User: The target is Glutaredoxin 1: MMIEIYGKTQCPFCDKAKQLCEREGLDFVYKQLDTDFTREDLFEQFPGARTFPQIKFDGENIGGYTELVAKLES
The starting antibody Fv, numbered sequentially along each chain (H: for heavy, L: for light, no prefix for the target), is: VH: QVQLVQSGAEVKKPGASVKVSCKAFGYTFDNFTMHWVRQAPGQGLEWVGWIRFDNDGTNYAQKFQGRVTMTRDTSISTAYMELSRLRSDDTAVYYCARHKIYRIKNRIWGQGTMVTVSS VL: DIQMTQSPSSVSASVGDRVTIACRASESIPILLNWYQQRPGKAPQLLIYAASKLHSGVPSRFSGSGSGTDFTLTINSLQPEDFATYYCQQYELYPFTFGGGTKLEIK

Predicted complex (target, then binder):
């Protein structure tokens, strides 16, 4: 199981997503805008995305922080 | 079924330290955090901090920073909380709690350990 | 720190009554809120997690609702065993703060 968090600087929900994965002991990678991907890459991987973070759960786009919470609590 | 069993009651003098243990029974190891919460007599619940059981990463509430140390011994499935430089307002029941939301949805509490600090 | 304000601090009610307890967060916590029941001399026990989900074994007369900052715990058809103190707790951001508690007294 792998979680990929696509985030940016000055992003409280990106920080919350990282903290959630950390305290749950989940395997995740954090990808930083303009270091690990471009905005063009983001729009290609997450069509219609307008907010950060964007999250893949086992390769599946699930949305942002709220959706990660819902997924883990389901 | 997971159960958390804590060490027995302690009576301490001001300035001393106390170390409370919390042993987990009946669960498969998974990555999780062990939380510590205290309750002064007749008062509400106060979060102290947590320790990750897969490593020894910790997070303490600011008011306890510098006085609390949380450790664990994975070989005996036991977490510890040590509070130093005790004072009378540290008198409380200290609970351990496992808080896991993914897969095994645990909010399991130990029975509590009364720590009394008096001169 | 996220402050949790719980009301009322105490309530008296009769068996069969409907009781509602409110919990308000000082900032948004979308749904990461627990409700606990604590009987005298006992550890707290989980009733509701994720604001609205019943913990295993909890009677269906308990329900939780709300999101963001305003949350409620409702007990329908109050029973004698529901005499206890109830706490909300947010688990969005450290420290995982609790509400001040609501003591439920059965008439």
């Amino acid at each position: 199981m792998m979680i990929e968090i696509y985030g940016k600087t000055q992003c409280p929900f990106c920080d919350k997503a990282k903290q959630l994965c950390e305290r749950e002991g989940l395997d995740f990678v954090y990808k930083q805008l303009d270091t690990d991907f471009t905005r063009e890459d983001l729009f290609e991987q997450f069509p219609g995305a307008r907010t950060f973070p964007q999250i893949k759960f086992d390769g599946e786009n699930i949305g942002g922080y709220t959706e990660l919470v819902a997924k883990l609590e389901s | 079924q997971v159960q958390l069993v804590q060490s027995g009651a302690e009576v301490k003098k001001p300035g001393a330290s106390v170390k409370v243990s919390c042993k987990a029974f009946g669960y498969t190891f998974d990555n999780f955090t062990m939380h510590w919460v205290r309750q002064a007599p007749g008062q509400g619940l106060e979060w102290v901090g947590w320790i990750r059981f897969d490593n020894d990463g910790t997070n303490y509430a600011q008011k306890f920073q510098g006085r609390v140390t949380m450790t664990r011994d994975t070989s005996i499935s036991t977490a510890y909380m040590e509070l130093s430089r005790l004072r009378s307002d540290d008198t409380a029941v200290y609970y351990c709690a496992r808080h896991k939301i993914y897969r095994i949805k645990n909010r399991i509490w130990g029975q509590g350990t009364m720590v009394t600090v008096s001169s | 720190d996220i402050q949790m304000t719980q009301s009322p601090s105490s309530v008296s009610a009769s068996v069969g009554d409907r009781v509602t307890i409110a919990c308000r967060a000082s900032e948004s916590i979308p749904i990461l809120l627990n409700w606990y029941q604590q009987r005298p001399g006992k550890a707290p026990q989980l009733l509701i997690y994720a604001a609205s989900k019943l913990h295993s074994g909890v009677p269906s007369r308990f329900s939780g609702s709300g999101s963001g900052t305003d949350f409620t715990l409702t007990i329908n058809s109050l029973q004698p065993e529901d005499f206890a103190t109830y706490y909300c707790q947010q688990y969005e951001l450290y420290p995982f703060t609790f509400g001040g508690g609501t003591k439920l007294e059965i008439k």

Reply: All structures and outcomes here are computed predictions, with no experimental measurement behind them.

User: Suppose H:K100G is introduced. What happens to binding?

Reply: It is predicted to weaken. H:K100, in CDR-H3, forms a salt bridge with E24 and a hydrogen bond to its backbone. Glycine has no side chain to supply either, which probably explains the loss, though the mutant cannot be placed reliably on the target. The lysine stays.

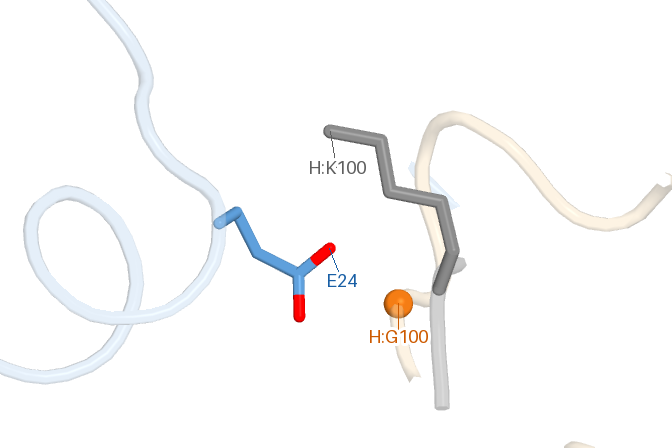
H:K100G near E24, with the old side chain in gray, the new one in orange and the target in blue. In every panel, a dashed line is a polar contact in that particular model; the text follows the consensus of the predictions, so the two can differ.

User: Is the L:L32I mutant predicted to be the better binder?

Reply: No, it is predicted to be worse. L:L32, in CDR-L1, rests against V69. Isoleucine is similarly hydrophobic but branches closer to the backbone, so it may fit less well. No dependable structure is available to check that, and leucine is kept.

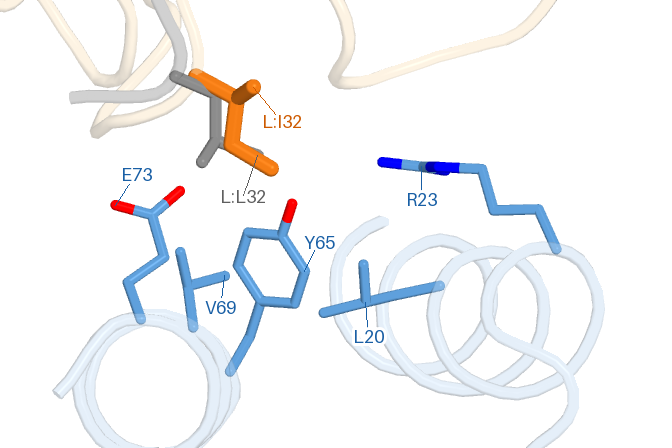
L:L32I with L20, R23, Y65, V69 and E73.

User: L:F96W: good idea or bad idea for binding?

Reply: Bad idea; predicted binding drops sharply. L:F96, in CDR-L3, lies against R23, and an aromatic ring is a good partner for arginine's long chain and flat tip. Tryptophan is also aromatic but may be too bulky here, although its placement is uncertain. The change is dropped.

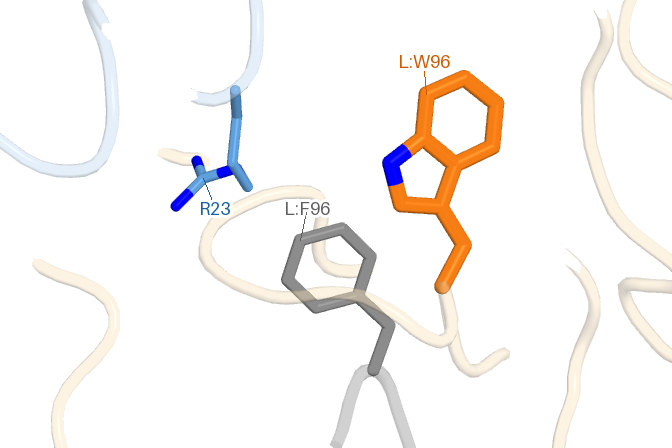
L:F96W beside R23.

User: Does H:I101H improve recognition of the target?

Reply: No, modelled recognition worsens. H:I101, in CDR-H3, nestles against E24, L72 and E73, while its backbone hydrogen-bonds to E24. The mutant's arrangement is unresolved, but a flat, polar ring may be a poor substitute for a branched hydrocarbon next to L72. Isoleucine remains.

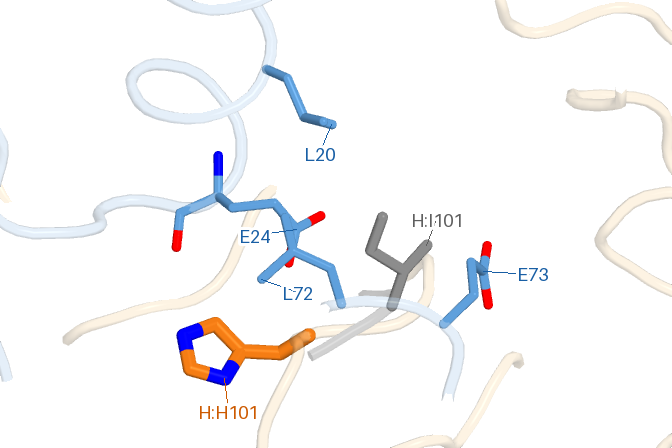
H:I101H laid onto the earlier design's pose, with L20, E24, L72 and E73.

User: In terms of binding, is L:F96T an improvement or a regression over the parent sequence?

Reply: A large predicted regression, so phenylalanine stays. Threonine is probably too short to cover R23 as the ring does, though no trustworthy pose emerges. With both a larger and a smaller replacement faring badly, this position appears sensitive to size and shape.

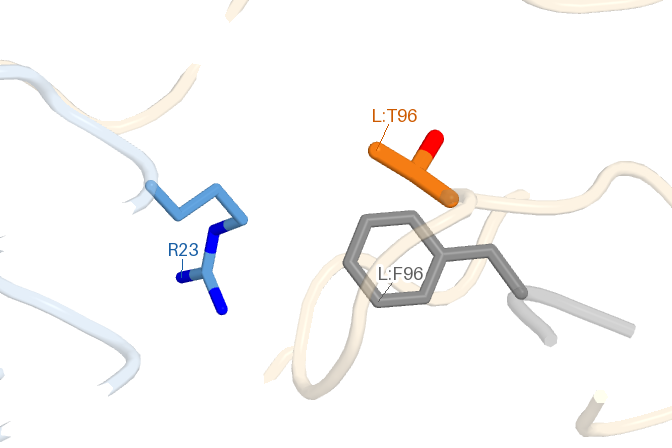
L:F96T beside R23.

User: What happens to binding if H:T33H is introduced?

Reply: It is expected to improve. H:T33, in CDR-H1, simply leans on R23. Histidine keeps that contact and adds a hydrogen bond to the R23 backbone, plausibly because its ring nitrogens reach farther than threonine's hydroxyl. H:R52 loses its hydrogen bond to the E22 backbone, but the trade seems worthwhile. H:T33H joins the parent sequence.

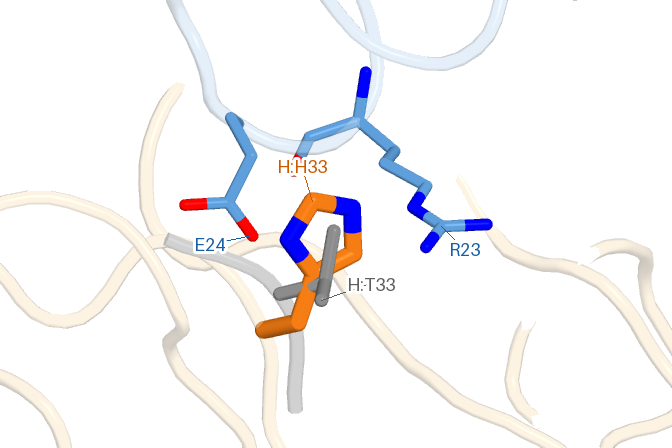
H:T33H with R23 and E24.

User: Is the H:R107M mutant predicted to bind better?

Reply: No, it is predicted to be far worse. H:R107, in CDR-H3, forms a salt bridge with E73. Methionine retains much of the length but none of the charge, suggesting that the charge matters. How the mutant would sit on the target is unclear, and arginine is retained.

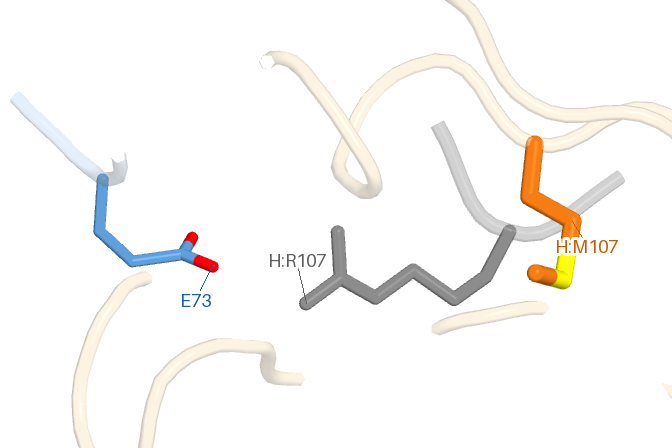
H:R107M near E73.

User: Is L:P30V a good idea or a bad one for binding?

Reply: A good one, as computed affinity rises. L:P30, in CDR-L1, has no consistent contact with the target, whereas valine settles against Y65 and T66 on a helix. Its small nonpolar branches seem to suit that surface. Elsewhere, H:Y102 gains contact with M1, and framework residue L:Y49 loses contact with E73. L:P30V is carried forward alongside H:T33H.

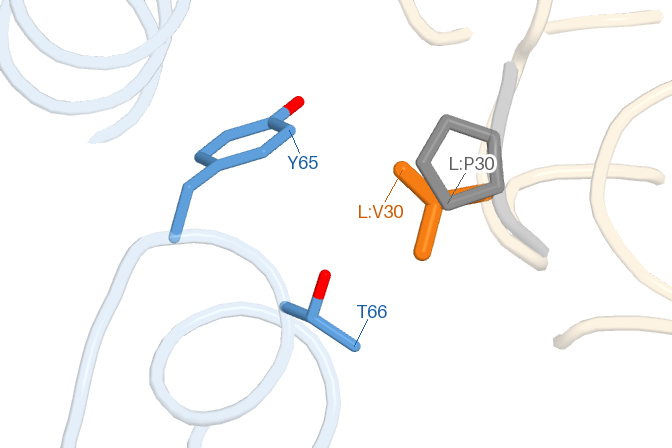
L:P30V with Y65 and T66.

User: Does L:E92R confer better recognition?

Reply: No, predicted recognition worsens greatly. L:E92, in CDR-L3, lies against K16 and Y65, forming a salt bridge with the first and a hydrogen bond with the second, while its backbone bonds to R23. Arginine would put a positive charge beside K16. Repulsion is a reasonable inference, though the mutant has no reliable pose. Glutamate stays.

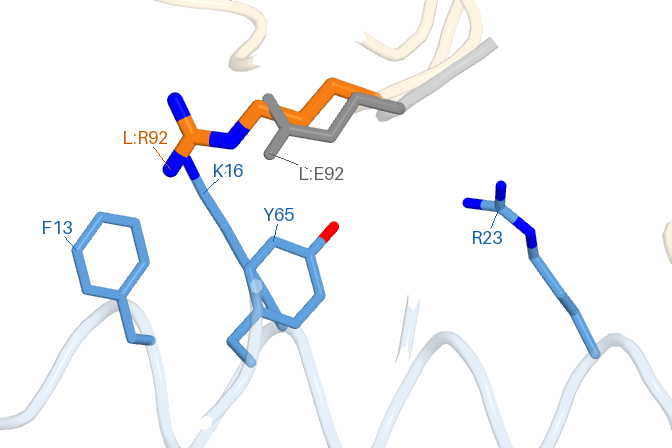
L:E92R laid onto the earlier design's pose, with F13, K16, R23 and Y65.

User: And is L:E92L an improvement or a regression over the parent sequence?

Reply: A large predicted regression, so it is set aside. Leucine can form neither the salt bridge with K16 nor the hydrogen bond with Y65. Its placement is uncertain too, but the result suggests that avoiding repulsion is not enough and that the carboxylate itself is valuable.

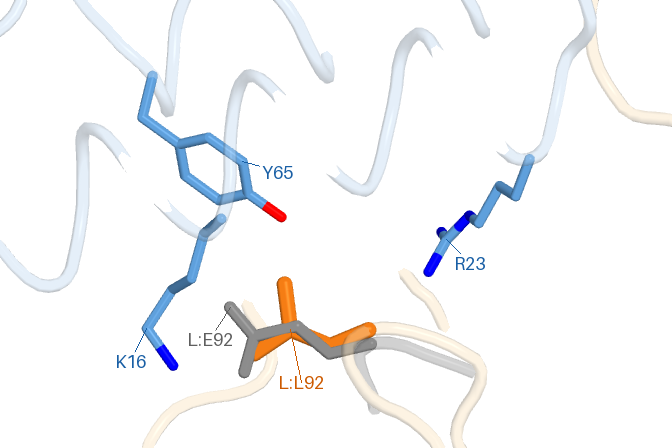
L:E92L with K16, R23 and Y65.

User: Suppose H:H33R goes in. How does binding respond?

Reply: It is expected to weaken severely. H:H33 touches R23 and hydrogen-bonds to its backbone. Arginine is longer and would bring a positive charge close to R23, which neither threonine nor neutral histidine does. Without a dependable structure, that explanation is tentative. Histidine is kept.

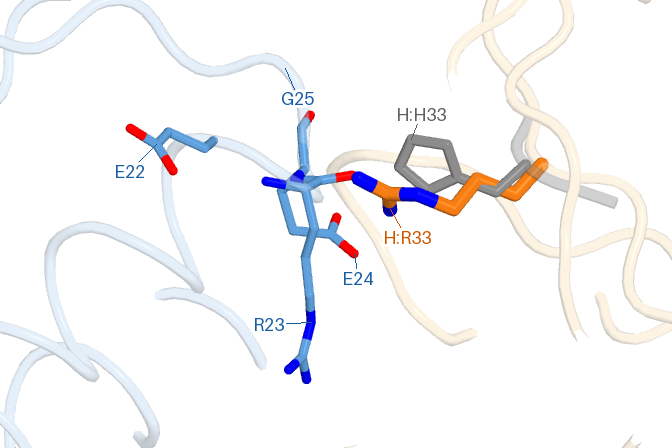
H:H33R laid onto the earlier design's pose, with E22, R23, E24 and G25.

User: Is H:K100Q predicted to give a better binder?

Reply: No, it is predicted to give a worse one. Glutamine only grazes E24, giving up the lysine's salt bridge and its hydrogen bond to the E24 backbone. A new contact between L:L32 and E73 apparently does not compensate. Together with the glycine mutant, this points to a preference for a long, positive side chain, and H:K100 remains.

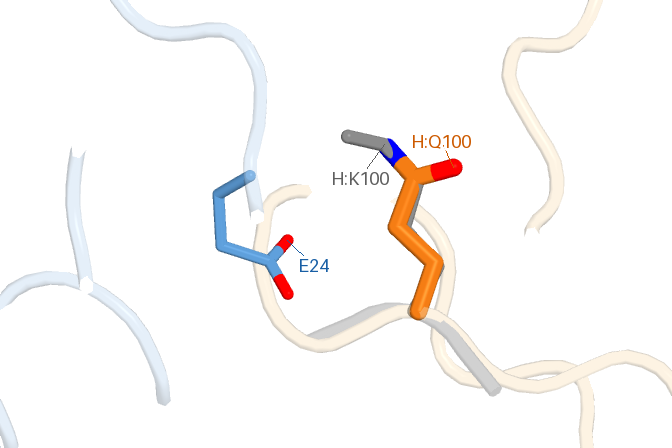
H:K100Q near E24.

User: H:I101R + H:Y102R + L:E92D: good idea or bad idea?

Reply: Bad idea; modelled binding drops. H:R101 touches G25 and hydrogen-bonds to its backbone, abandoning the isoleucine's contacts with E24, L72 and E73. Next door in CDR-H3, H:R102 keeps the contact with L26 and the bond from its own backbone to E24, and adds a backbone-to-backbone bond there, but loses the tyrosine's contacts with M1, F57 and L72. The shorter L:D92 preserves the interactions with K16 and Y65, though its backbone no longer bonds to R23.

Elsewhere, L:L32 meets E73 and L:K53 bonds to the E73 backbone. However, the H:R107 salt bridge with E73, the H:K100 bond to the E24 backbone and the L:V30 contact with T66 all disappear. No single change can be blamed, and none is carried forward from this mutant.

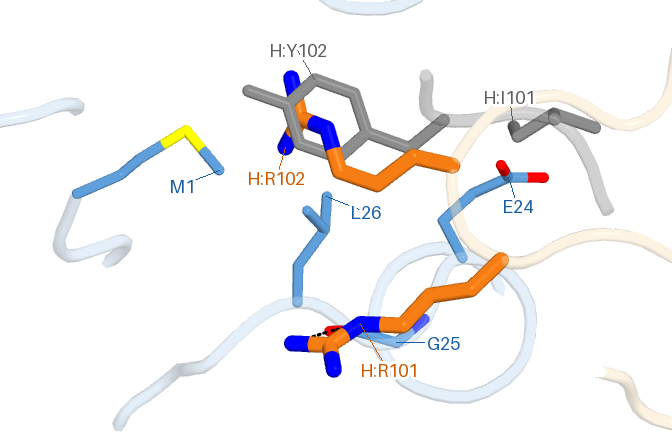
H:I101R + H:Y102R with M1, E24, G25 and L26, the old binder laid onto the new pose.

User: Does H:I101Y improve recognition?

Reply: No, computed recognition is much worse. The space H:I101 occupies among E24, L72 and E73 may be too tight for tyrosine, although the mutant cannot be positioned with any certainty. Histidine also does poorly here, so rings seem unwelcome. The parent sequence is unchanged.

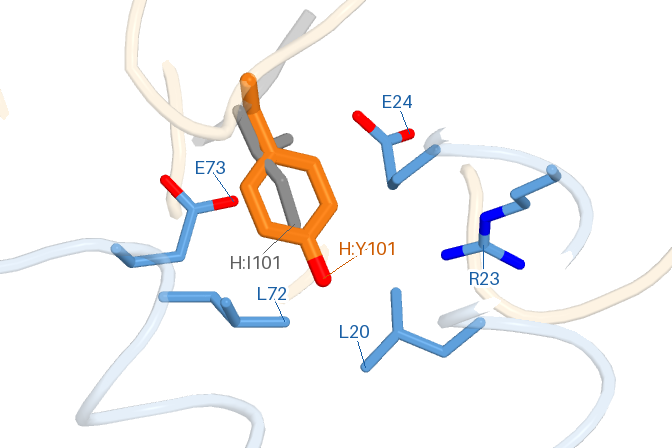
H:I101Y with L20, R23, E24, L72 and E73.

User: Is H:Y102R + H:K105H + L:Y94D an improvement or a regression over the parent sequence?

Reply: A large predicted improvement. H:R102 gives up the tyrosine's contacts with M1, F57 and L72, but still touches L26, keeps its backbone bond to E24 and adds a hydrogen bond to the G25 backbone. Also in CDR-H3, H:K105 bonds to the L72 backbone, whereas H:H105 rests against E73 and hydrogen-bonds to it. In CDR-L3, neither L:Y94 nor L:D94 holds a steady contact in this comparison, so the contacts do not explain any effect of that change.

Around them, H:R52 meets R23, H:H99 hydrogen-bonds to E24 and H:I104 presses against E24. H:K100 and H:I101 lose their hydrogen bonds with E24, and H:I101 leaves E73. CDR-H3 seems to find a better overall fit, but the credit belongs to the combination, especially as H:Y102R also appears in the weaker triple mutant. All three changes enter the parent sequence.

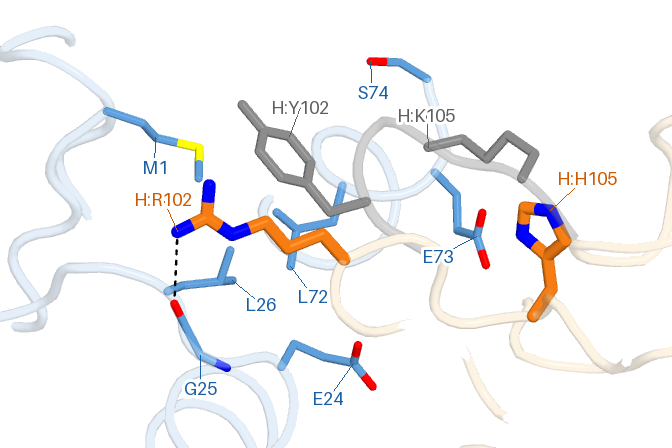
H:Y102R + H:K105H with M1, E24, G25, L26, L72, E73 and S74.

User: Suppose L:S28G is introduced. What happens to binding?

Reply: Little change is predicted. L:S28, in CDR-L1, only brushes K16, and glycine does the same. Neighboring L:E27 loses its salt bridge with K16 at no evident cost, which suggests that this pairing is dispensable. Serine stays.

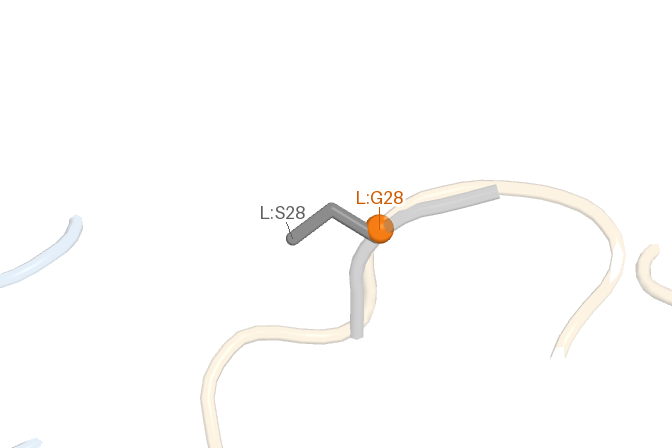
L:S28G, with no target residue close enough to be drawn.

User: Is the L:S28Y mutant predicted to be the better binder?

Reply: No, it is predicted to be worse. Where serine merely skims K16, tyrosine reaches F13 and its backbone hydrogen-bonds to K16. However, L:E27 loses its salt bridge with K16 and L:E92 its hydrogen bond with Y65. Since the glycine mutant tolerates the first loss, the second is the likelier cause. The change is not kept.

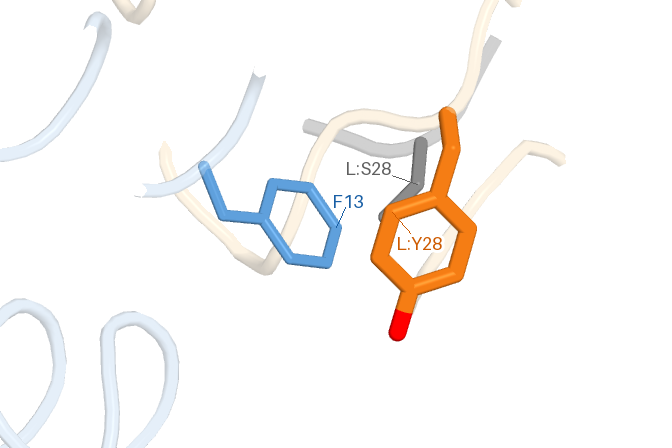
L:S28Y near F13.

User: Which design is best overall, and what does this target want from a binder?

Reply: The best carries H:T33H + H:Y102R + H:K105H + L:P30V + L:Y94D. It is predicted to bind far better than the starting design, and its interface is modelled with confidence.

Its sequence is: VH: QVQLVQSGAEVKKPGASVKVSCKAFGYTFDNFHMHWVRQAPGQGLEWVGWIRFDNDGTNYAQKFQGRVTMTRDTSISTAYMELSRLRSDDTAVYYCARHKIRRIHNRIWGQGTMVTVSS VL: DIQMTQSPSSVSASVGDRVTIACRASESIVILLNWYQQRPGKAPQLLIYAASKLHSGVPSRFSGSGSGTDFTLTINSLQPEDFATYYCQQYELDPFTFGGGTKLEIK

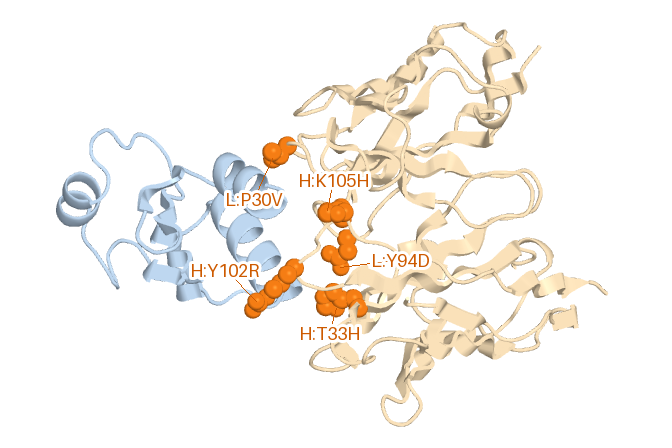
The whole final complex, with the target in pale blue, the binder in pale orange and the side chains that differ from the start as orange spheres.

The predictions favor a binder that grips two helical stretches of the target, K16 to E24 and Y65 to E73, along with the loop at G25 and L26. Around R23, they favor phenylalanine at L:96 for packing and histidine at H:33 to reach the backbone. K16 and Y65 call for an acid at L:92, with glutamate the best supported. The surface at Y65, T66 and V69 suits modest aliphatic side chains, as in L:V30 and L:L32.

In CDR-H3, H:R102 and H:H105 supply hydrogen bonds to the G25 backbone and to E73, though they are supported only as a set with L:Y94D. Positive charges at H:100 and H:107 and isoleucine at H:101 are preferred in the earlier parent sequences. None of these is among the final design's steady contacts, so their role there is less certain.

The predictions argue against removing or reversing the charge at L:92, neutralizing H:100 or H:107, placing rings at H:101 or arginine at H:33, and resizing L:96. They also caution against bulk at the edge of the interface, as at L:28, where a new contact can come at the expense of existing bonds.